# Antibody substitutions against a SiaC family protein

The target is a SiaC family regulatory phosphoprotein domain-containing protein from Salinivirgaceae, possibly a single domain of it.

Target sequence: MSIYIHEPTSDLPSITLDSRTGTFEIGGTSFPEDAHEFFKPVLEWIDEFMEDPLDELCLCFKLTYYNTSSSKIIHTIFEKFEELYDKGYAITIEWYHDAEDEDMYESGLAYKERIDIPFEIIEM

Starting Fv, numbered sequentially along each chain: VH: EVQLQESGPGLVQPSQSLSITCTVSGFSLTDYKVHWVRQSPGKGLEWLGVIWADGSTKYNAAFISRLSISKDNSKSQVFFKMNSLQTNDTAIYFCVRGKGKRFRLDYWGQGTLVTVSA VL: DVLMTQTPLSLPVSLGDQASISCRSSQTLENDLFLGSVEWYLQKPGQSPKLLIYKTSRLASGVPDRFSGSGSGTDFTLKISRVEAADLGVYYCFQDFHDPATFGGGTKLEIK

A model of the two together, with the target as the first chain:
């Protein structure tokens, strides 16, 4: 599969994954009732992408809010791409937050402290 | 080839200080962190502390009052100093390369035995 | 400190057997953001420990695929699908999620 798109709702994030352009974008609000079930196609897309990855990738996170189960999935996504990073692929993570959103900023700092991939925290 | 080699005194008397030098090759201390771990029959493997590439340090709280780790990047050497040794500090002391943000201990020195005896 | 309890302490096997080693942490290796992980090390007689597995399930460079790791929270497992003579020694689990980082007490894999 070369592209996966999920259109956002009030409770579910926008997702755009495109293996041809190296687009990996997740934004909006993430409150899935069953995060594992909701993100399963995303995780499967990533696993397929990793069989023939691009040389360079930017992972873009523009979330305004997410629940604990979503944060665990986000960590899992980072760990999958860390495997590619360990192999020498040029991967970066961009973590966006609104200027006044201290919680999103602190979450970004927490991920940056533990995730090996170059991690940029960007104020919108 | 990544290598770490410890050089220490072998025998130390109680209440004295221990100094161990870890000489590294095959990587730069400006790129990797180095941990210290010891192994004793009574307590097994114990993590003691780390010095990061930027020179910052973190110590196991049980040792923080008597442990100091420093380095000289240009000599490819890491220095371990522990004060006020007692007989239960008898152990094999290892310097260990860490990779990434977590404590992935990917290359270990051969270790140096330090015996604390009167 | 987080206690890492390994079972069994000694695991006698015949070559070719499957082996399974358990590591249990006294506190969950998890918080609101992260799923924590363990590393596994093998120390052969007269040698320094060597990294086998990191991030619970990732094989270190040069480690054969008959090794596997799994687990989460408080319960972690190392499996060897077919034990070879080169696998004998003491296995240690290790956590760096809570301060200070701590090792398990070890499991000796030995011939019956």
């Amino acid at each position: 599969m070369s592209i996966y798109i999920h259109e956002p709702t009030s409770d579910l994030p926008s997702i755009t994954l495109d293996s041809r352009t190296g687009t990996f974008e997740i934004g909006g609000t993430s409150f899935p009732e069953d995060a594992h079930e909701f993100f399963k196609p995303v995780l499967e897309w990533i696993d397929e992408f990793m069989e023939d990855p691009l040389d360079e990738l930017c992972l873009c996170f523009k979330l305004t809010y997410y629940n604990t189960s979503s944060s665990k999935i986000i960590h899992t996504i980072f760990e999958k791409f860390e495997e590619l990073y360990d192999k020498g692929y040029a991967i970066t993570i961009e973590w966006y937050h609104d200027a006044e959103d201290e919680d999103m900023y602190e979450s970004g700092l927490a991920y940056k402290e533990r995730i090996d991939i170059p991690f940029e925290i960007i104020e919108m | 080839e990544v290598q770490l080699q410890e050089s220490g005194p072998g025998l130390v008397q109680p209440s004295q200080s221990l100094s161990i030098t870890c000489t590294v090759s095959g990587f730069s201390l400006t790129d990797y962190k180095v941990h210290w771990v010891r192994q004793s029959p009574g307590k097994g493997l114990e993590w003691l502390g780390v010095i990061w590439a930027d020179g910052s340090t973190k110590y196991n709280a049980a040792f923080i009052s008597r442990l100091s780790i420093s380095k000289d990047n240009s000599k490819s050497q890491v220095f371990f100093k522990m004060n006020s040794l007692q007989t239960n500090d008898t152990a094999i002391y290892f310097c260990v390369r860490g990779k990434g943000k977590r404590f992935r201990l990917d290359y270990w020195g051969q270790g140096t035995l330090v015996t604390v005896s009167a | 400190d987080v206690l890492m309890t390994q079972t069994p302490l000694s695991l006698p096997v015949s070559l070719g057997d499957q082996a399974s080693i358990s590591c249990r942490s006294s506190q969950t290796l998890e918080n609101d953001l992260f799923l924590g992980s363990v590393e596994w090390y093998l120390q052969k007689p007269g040698q320094s420990p060597k990294l086998l597995i990191y991030k619970t399930s990732r094989l270190a460079s040069g480690v054969p695929d008959r090794f596997s790791g799994s687990g989460s929270g408080t319960d972690f497992t190392l499996k060897i699908s077919r034990v070879e003579a080169a696998d004998l020694g003491v296995y240690y689990c290790f956590q760096d999620f809570h301060d200070p980082a701590t090792f398990g007490g070890g499991t000796k894999l030995e011939i019956k």

All structures and binding outcomes here are computed predictions, with no measured affinities behind them.

## Round 1: L:L33->I

L:L33->I is predicted to be tolerated, with essentially no change in binding. (L: and H: mark the antibody's light and heavy chains; unprefixed residues belong to the target.) Leucine and isoleucine both rest against Y111 from this CDR-L1 position, so moving the branch point appears to add little. The starting Fv remains the working design.

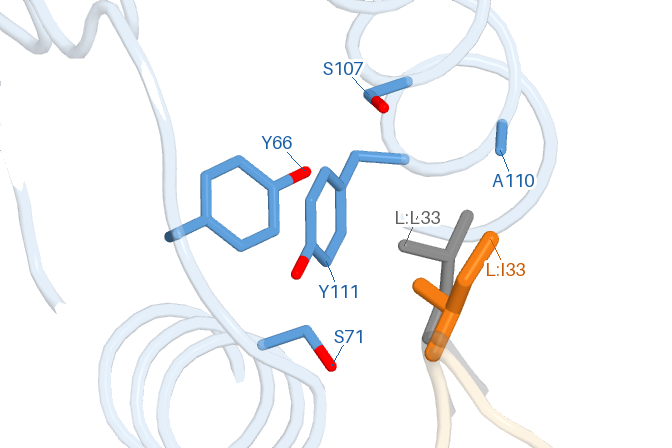
L:L33->I near Y66, S71, S107, A110 and Y111, with the old side chain gray, the new one orange and target residues blue. Throughout, dashed lines are the polar contacts of just the one model drawn; some don't hold up in repeat predictions, and the text doesn't count them.

## Round 2: L:N31->Q / L:L35->Y

With L:N31->Q / L:L35->Y, predicted binding is much weaker. In the working design, L:N31 makes a backbone hydrogen bond to K72, while L:L35 lies against K72 and makes one to H75. The variant cannot be placed reliably on the target, so its contacts are unknown. Both side chains grow, and either might disturb the fit of CDR-L1. Neither is kept.

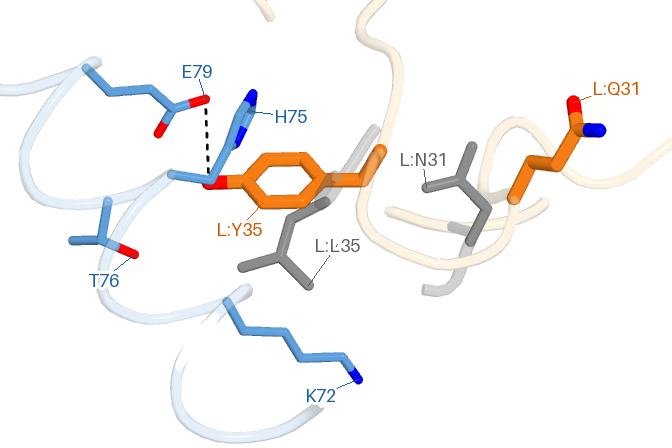
L:N31->Q and L:L35->Y, shown with K72, H75, T76 and E79.

## Round 3: H:R104->Y / L:F34->L

H:R104->Y / L:F34->L gives a better predicted binder and becomes the working design. In CDR-H3, the tyrosine gives up arginine's salt bridges to D86 and D116 and finds no lasting partner. In CDR-L1, leucine keeps phenylalanine's contacts with H75, Y111 and R114, though not with A110.

Elsewhere, L:L33 reaches Y66 and L:D96 forms a salt bridge with R114, while L:E30 stops packing against K72. The smaller residue at L:34 may let the loops settle differently, but the two substitutions arrive together and neither can claim the gain alone.

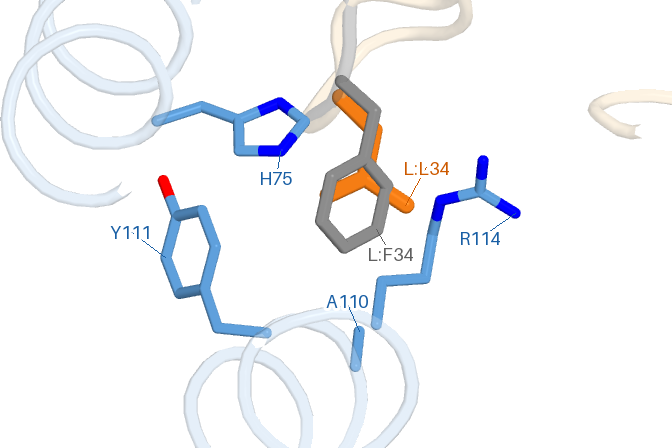
L:F34->L among H75, A110, Y111 and R114.

## Round 4: H:G100->P / L:R58->K

H:G100->P / L:R58->K is predicted to be severely damaging and is dropped. The contacts do not explain this. Proline only grazes D116, as glycine does, lysine preserves the CDR-L2 packing and salt bridge with E83, and H:K99 even gains a salt bridge to D86. Proline could strain a CDR-H3 backbone that needs glycine's freedom, but that is a guess.

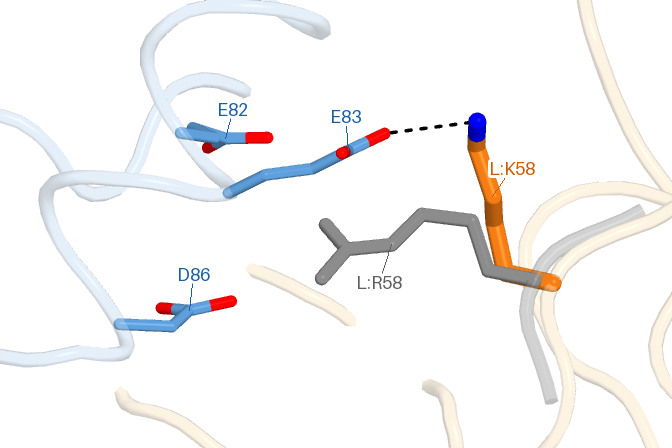
L:R58->K beside E82, E83 and D86.

## Round 5: L:E30->Q / L:D96->S

The L:E30->Q / L:D96->S variant is a far poorer predicted binder, so the working design stands. L:E30 forms a salt bridge with K72, which glutamine hardly reaches. In CDR-L3, L:D96 pairs with R114, whereas serine makes no consistent contact. Removing negative charge opposite these basic residues is the likely cause, though each substitution's share is unknown.

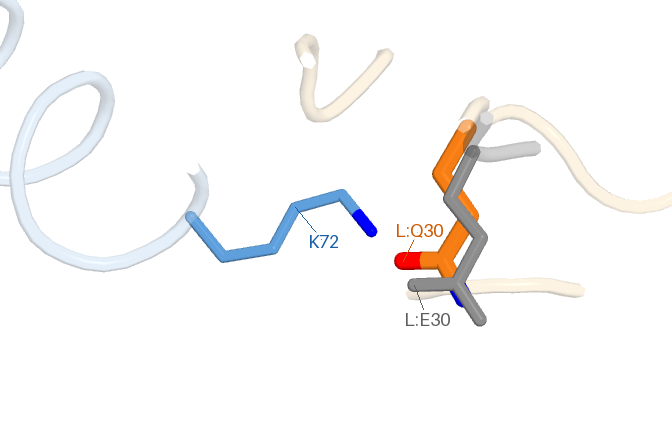
L:E30->Q next to K72.

## Round 6: L:L35->P

Predicted binding is weaker with L:L35->P, and leucine stays. Proline touches H75 but loses both the backbone hydrogen bond to it and the packing against K72. Its ring removes the backbone NH and restricts the loop's shape, which probably suits a position that binds partly through its main chain poorly.

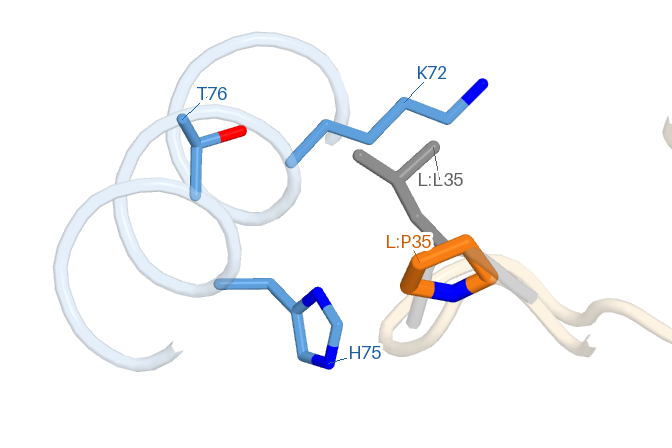
L:L35->P with K72, H75 and T76.

## Round 7: L:L33->R / L:L34->Q

L:L33->R / L:L34->Q is predicted to be damaging and is not carried forward. The leucines together cover Y66, H75, S107, Y111 and R114. Arginine instead forms a salt bridge with E106, hydrogen-bonds to S107 and touches A110. Glutamine lies against A110 and R114, hydrogen-bonding to E113 and the A110 backbone.

Neither touches Y111 any longer. Although L:L35 gains packing on H75, H:K101 comes away from E113 and R114, and L:N31 loses its bond to K72. The new polar bonds apparently cannot repay the lost nonpolar cover and the disturbance around it.

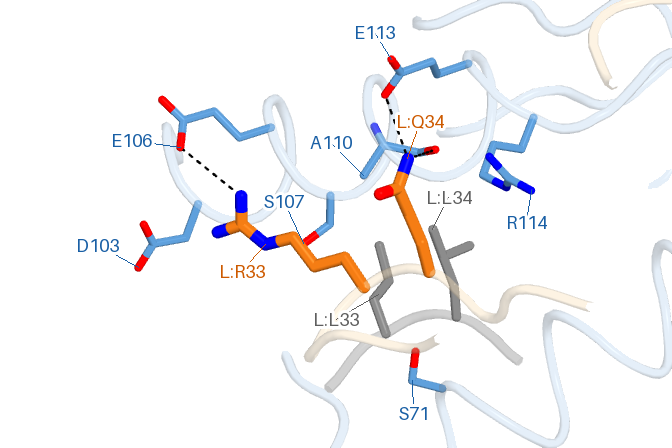
L:L33->R and L:L34->Q with S71, D103, E106, S107, A110, E113 and R114.

## Round 8: L:L33->I

This time L:L33->I is predicted to be advantageous, and it joins the working design. Leucine packs against Y66, S107 and Y111. Isoleucine trades Y66 for A110 and adds a backbone hydrogen bond to S71.

The same substitution is neutral in round 1, before H:Y104 and L:L34 are present. Plausibly, shrinking the neighbor at L:34 leaves room near A110 that isoleucine can use. A neutral substitution can be worth retesting once its surroundings change.

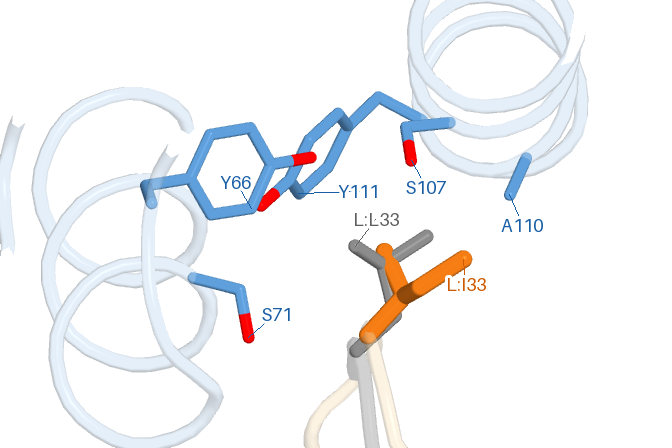
L:L33->I surrounded by Y66, S71, S107, A110 and Y111.

## Round 9: H:K101->N

H:K101->N makes a poorer predicted binder, so lysine is retained. Asparagine reproduces this CDR-H3 residue's contacts: hydrogen bonds to the K112 and I115 backbones, packing against E113 and R114, and a backbone hydrogen bond to D116. The only loss is the bond from L:R58 to the E79 backbone, so contacts explain little. Lysine's positive charge may matter near the acidic E113 and D116 and the carbonyls at the helix end.

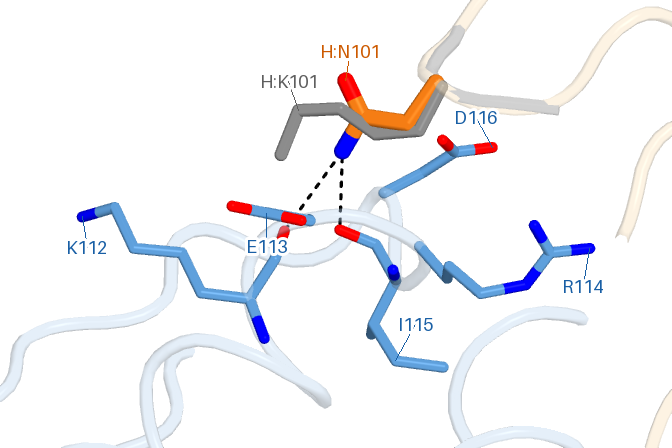
H:K101->N alongside K112, E113, R114, I115 and D116.

## Round 10: L:L35->F / L:S37->T

With L:L35->F / L:S37->T, predicted binding is stronger, and both enter the working design. Phenylalanine keeps leucine's K72 contact and backbone hydrogen bond to H75, and extends the packing across H75, T76 and E79. L:K55 also comes to rest against E79.

Neither serine nor threonine at L:37 engages the target steadily. A broad ring covering more of the helix is the natural explanation, but an indirect contribution from threonine cannot be excluded.

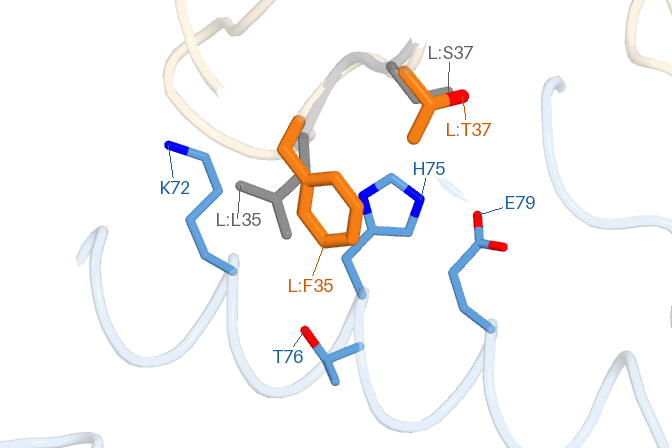
L:L35->F and L:S37->T near K72, H75, T76 and E79.

## Round 11: L:Y54->F

L:Y54->F is predicted to be tolerated, leaving binding about level and the working design unchanged. This framework tyrosine hydrogen-bonds to D86 in the starting Fv, but by now it has no persistent target contact, and phenylalanine has none either. The hydroxyl seems dispensable here.

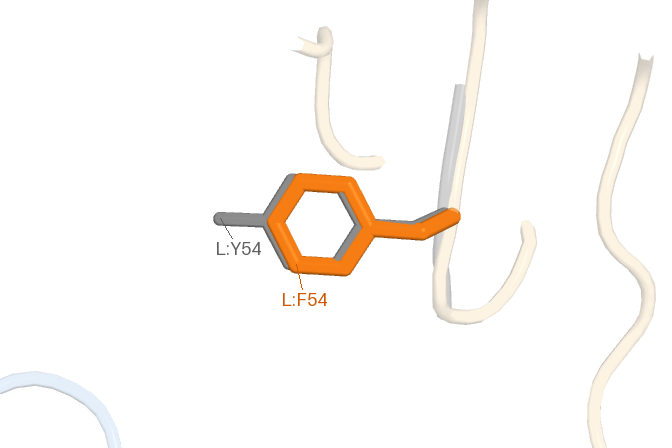
L:Y54->F, with no target residue close enough to draw.

## Round 12: H:A53->G / H:Y104->R

H:A53->G / H:Y104->R yields a poorer predicted binder and is set aside. Position H:53, in CDR-H2, stays clear of the target with either residue. The restored arginine regains its salt bridge to D86, and L:F97 adds a backbone hydrogen bond to R114.

These gains do not account for the decline. Glycine may loosen CDR-H2, or tyrosine may support CDR-H3 better than arginine. Either way, an extra salt bridge does not guarantee improvement.

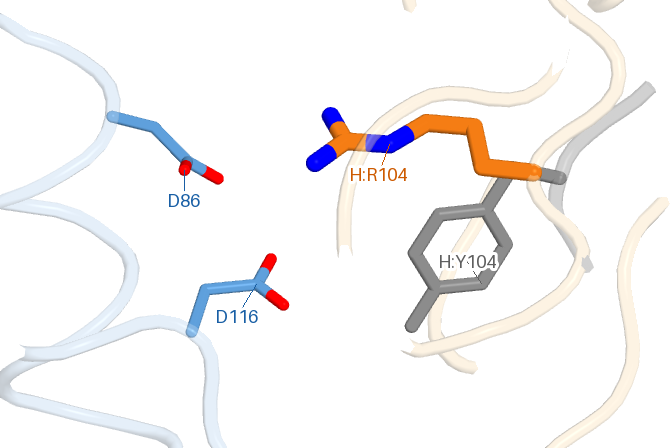
H:Y104->R with D86 and D116.

## Round 13: L:F35->L / L:F97->V

Predicted binding is far weaker for L:F35->L / L:F97->V, and both phenylalanines stay. Leucine at L:35 holds on to K72 and H75 but no longer reaches T76 or E79. In CDR-L3, valine scarcely meets R114, against which the ring packs. L:K55 also loses its packing on E79, and L:D96 its backbone hydrogen bond to R114. Both sites appear to benefit from a large flat side chain, though their contributions cannot be separated.

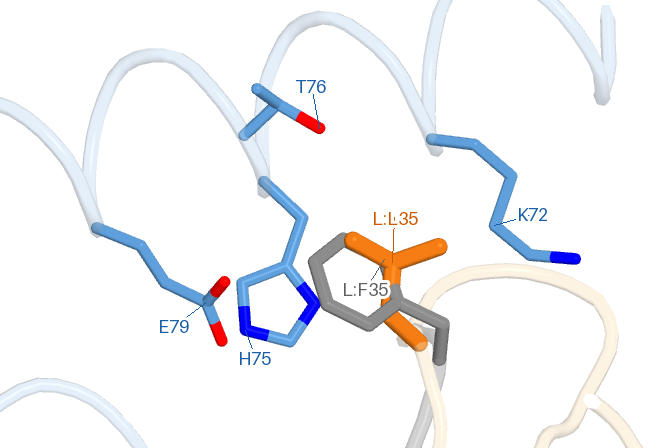
L:F35->L opposite K72, H75, T76 and E79.

## Round 14: H:G100->N / L:I33->P

H:G100->N / L:I33->P is predicted to be heavily damaging and is discarded. No dependable bound arrangement emerges, so only the old contacts offer clues. L:I33 packs against S107, A110 and Y111 and makes a backbone hydrogen bond to S71, which proline could disrupt. H:G100 merely brushes D116, but its loop may not accommodate a side chain there.

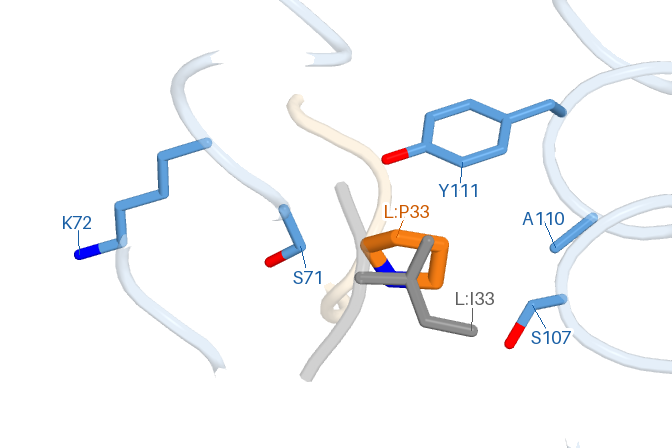
L:I33->P with S71, K72, S107, A110 and Y111.

## Round 15: H:G100->Y / L:F97->G

The H:G100->Y / L:F97->G variant is a much poorer predicted binder and is not adopted. Its position on the target is too uncertain to assign contacts. Glycine removes the ring that lies against R114, while tyrosine adds bulk near D116. Every variant replacing H:G100 fares badly, but each carries a second substitution, so the need for glycine remains unproven.

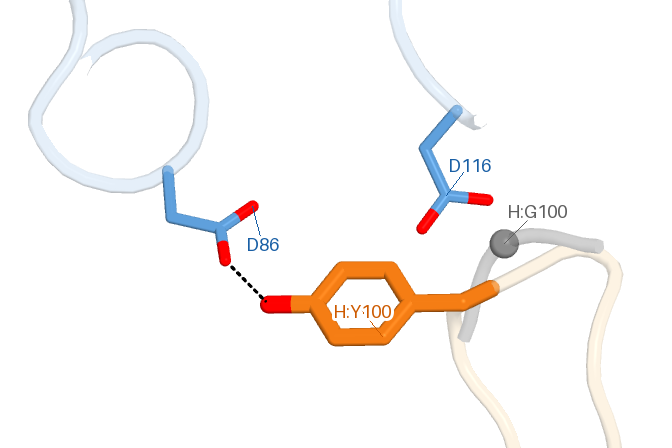
H:G100->Y near D86 and D116.

## The resulting design

The best design is the one from round 10, carrying H:R104->Y / L:L33->I / L:F34->L / L:L35->F / L:S37->T. It is a far better predicted binder than the starting Fv, and its interface is modelled with confidence.

Final sequence: VH: EVQLQESGPGLVQPSQSLSITCTVSGFSLTDYKVHWVRQSPGKGLEWLGVIWADGSTKYNAAFISRLSISKDNSKSQVFFKMNSLQTNDTAIYFCVRGKGKRFYLDYWGQGTLVTVSA VL: DVLMTQTPLSLPVSLGDQASISCRSSQTLENDILFGTVEWYLQKPGQSPKLLIYKTSRLASGVPDRFSGSGSGTDFTLKISRVEAADLGVYYCFQDFHDPATFGGGTKLEIK

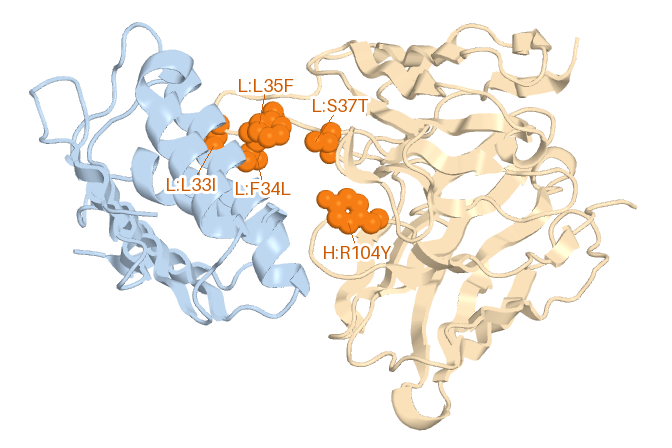
The whole final complex, with the target pale blue, the binder pale orange and side chains that differ from the start as orange spheres.

## What this target wants

The predictions favor a nonpolar stretch of CDR-L1 laid across the target's helices: isoleucine at L:33 against S107, A110 and Y111, leucine at L:34 against H75, A110, Y111 and R114, and phenylalanine at L:35 along K72, H75, T76 and E79. Backbone hydrogen bonds tie this loop to S71, K72 and H75.

Around that core, they favor complementary charges, with acidic L:E30 facing K72 and L:D96 facing R114, beside the aromatic L:F97. H:K101 is preferred to asparagine at K112 to D116. Basic L:K55 and L:R58 meet E79, E82 and E83 in the final model, although neither is tested alone. Bonds to D86 appear unnecessary.

The predictions argue against proline at L:35. With less certainty, because the substitutions come in pairs, they also disfavor proline at L:33, polar residues at L:33 and L:34, neutralizing L:E30 and L:D96, shrinking L:F35 and L:F97, enlarging L:N31 alongside tyrosine at L:35, and replacing H:G100.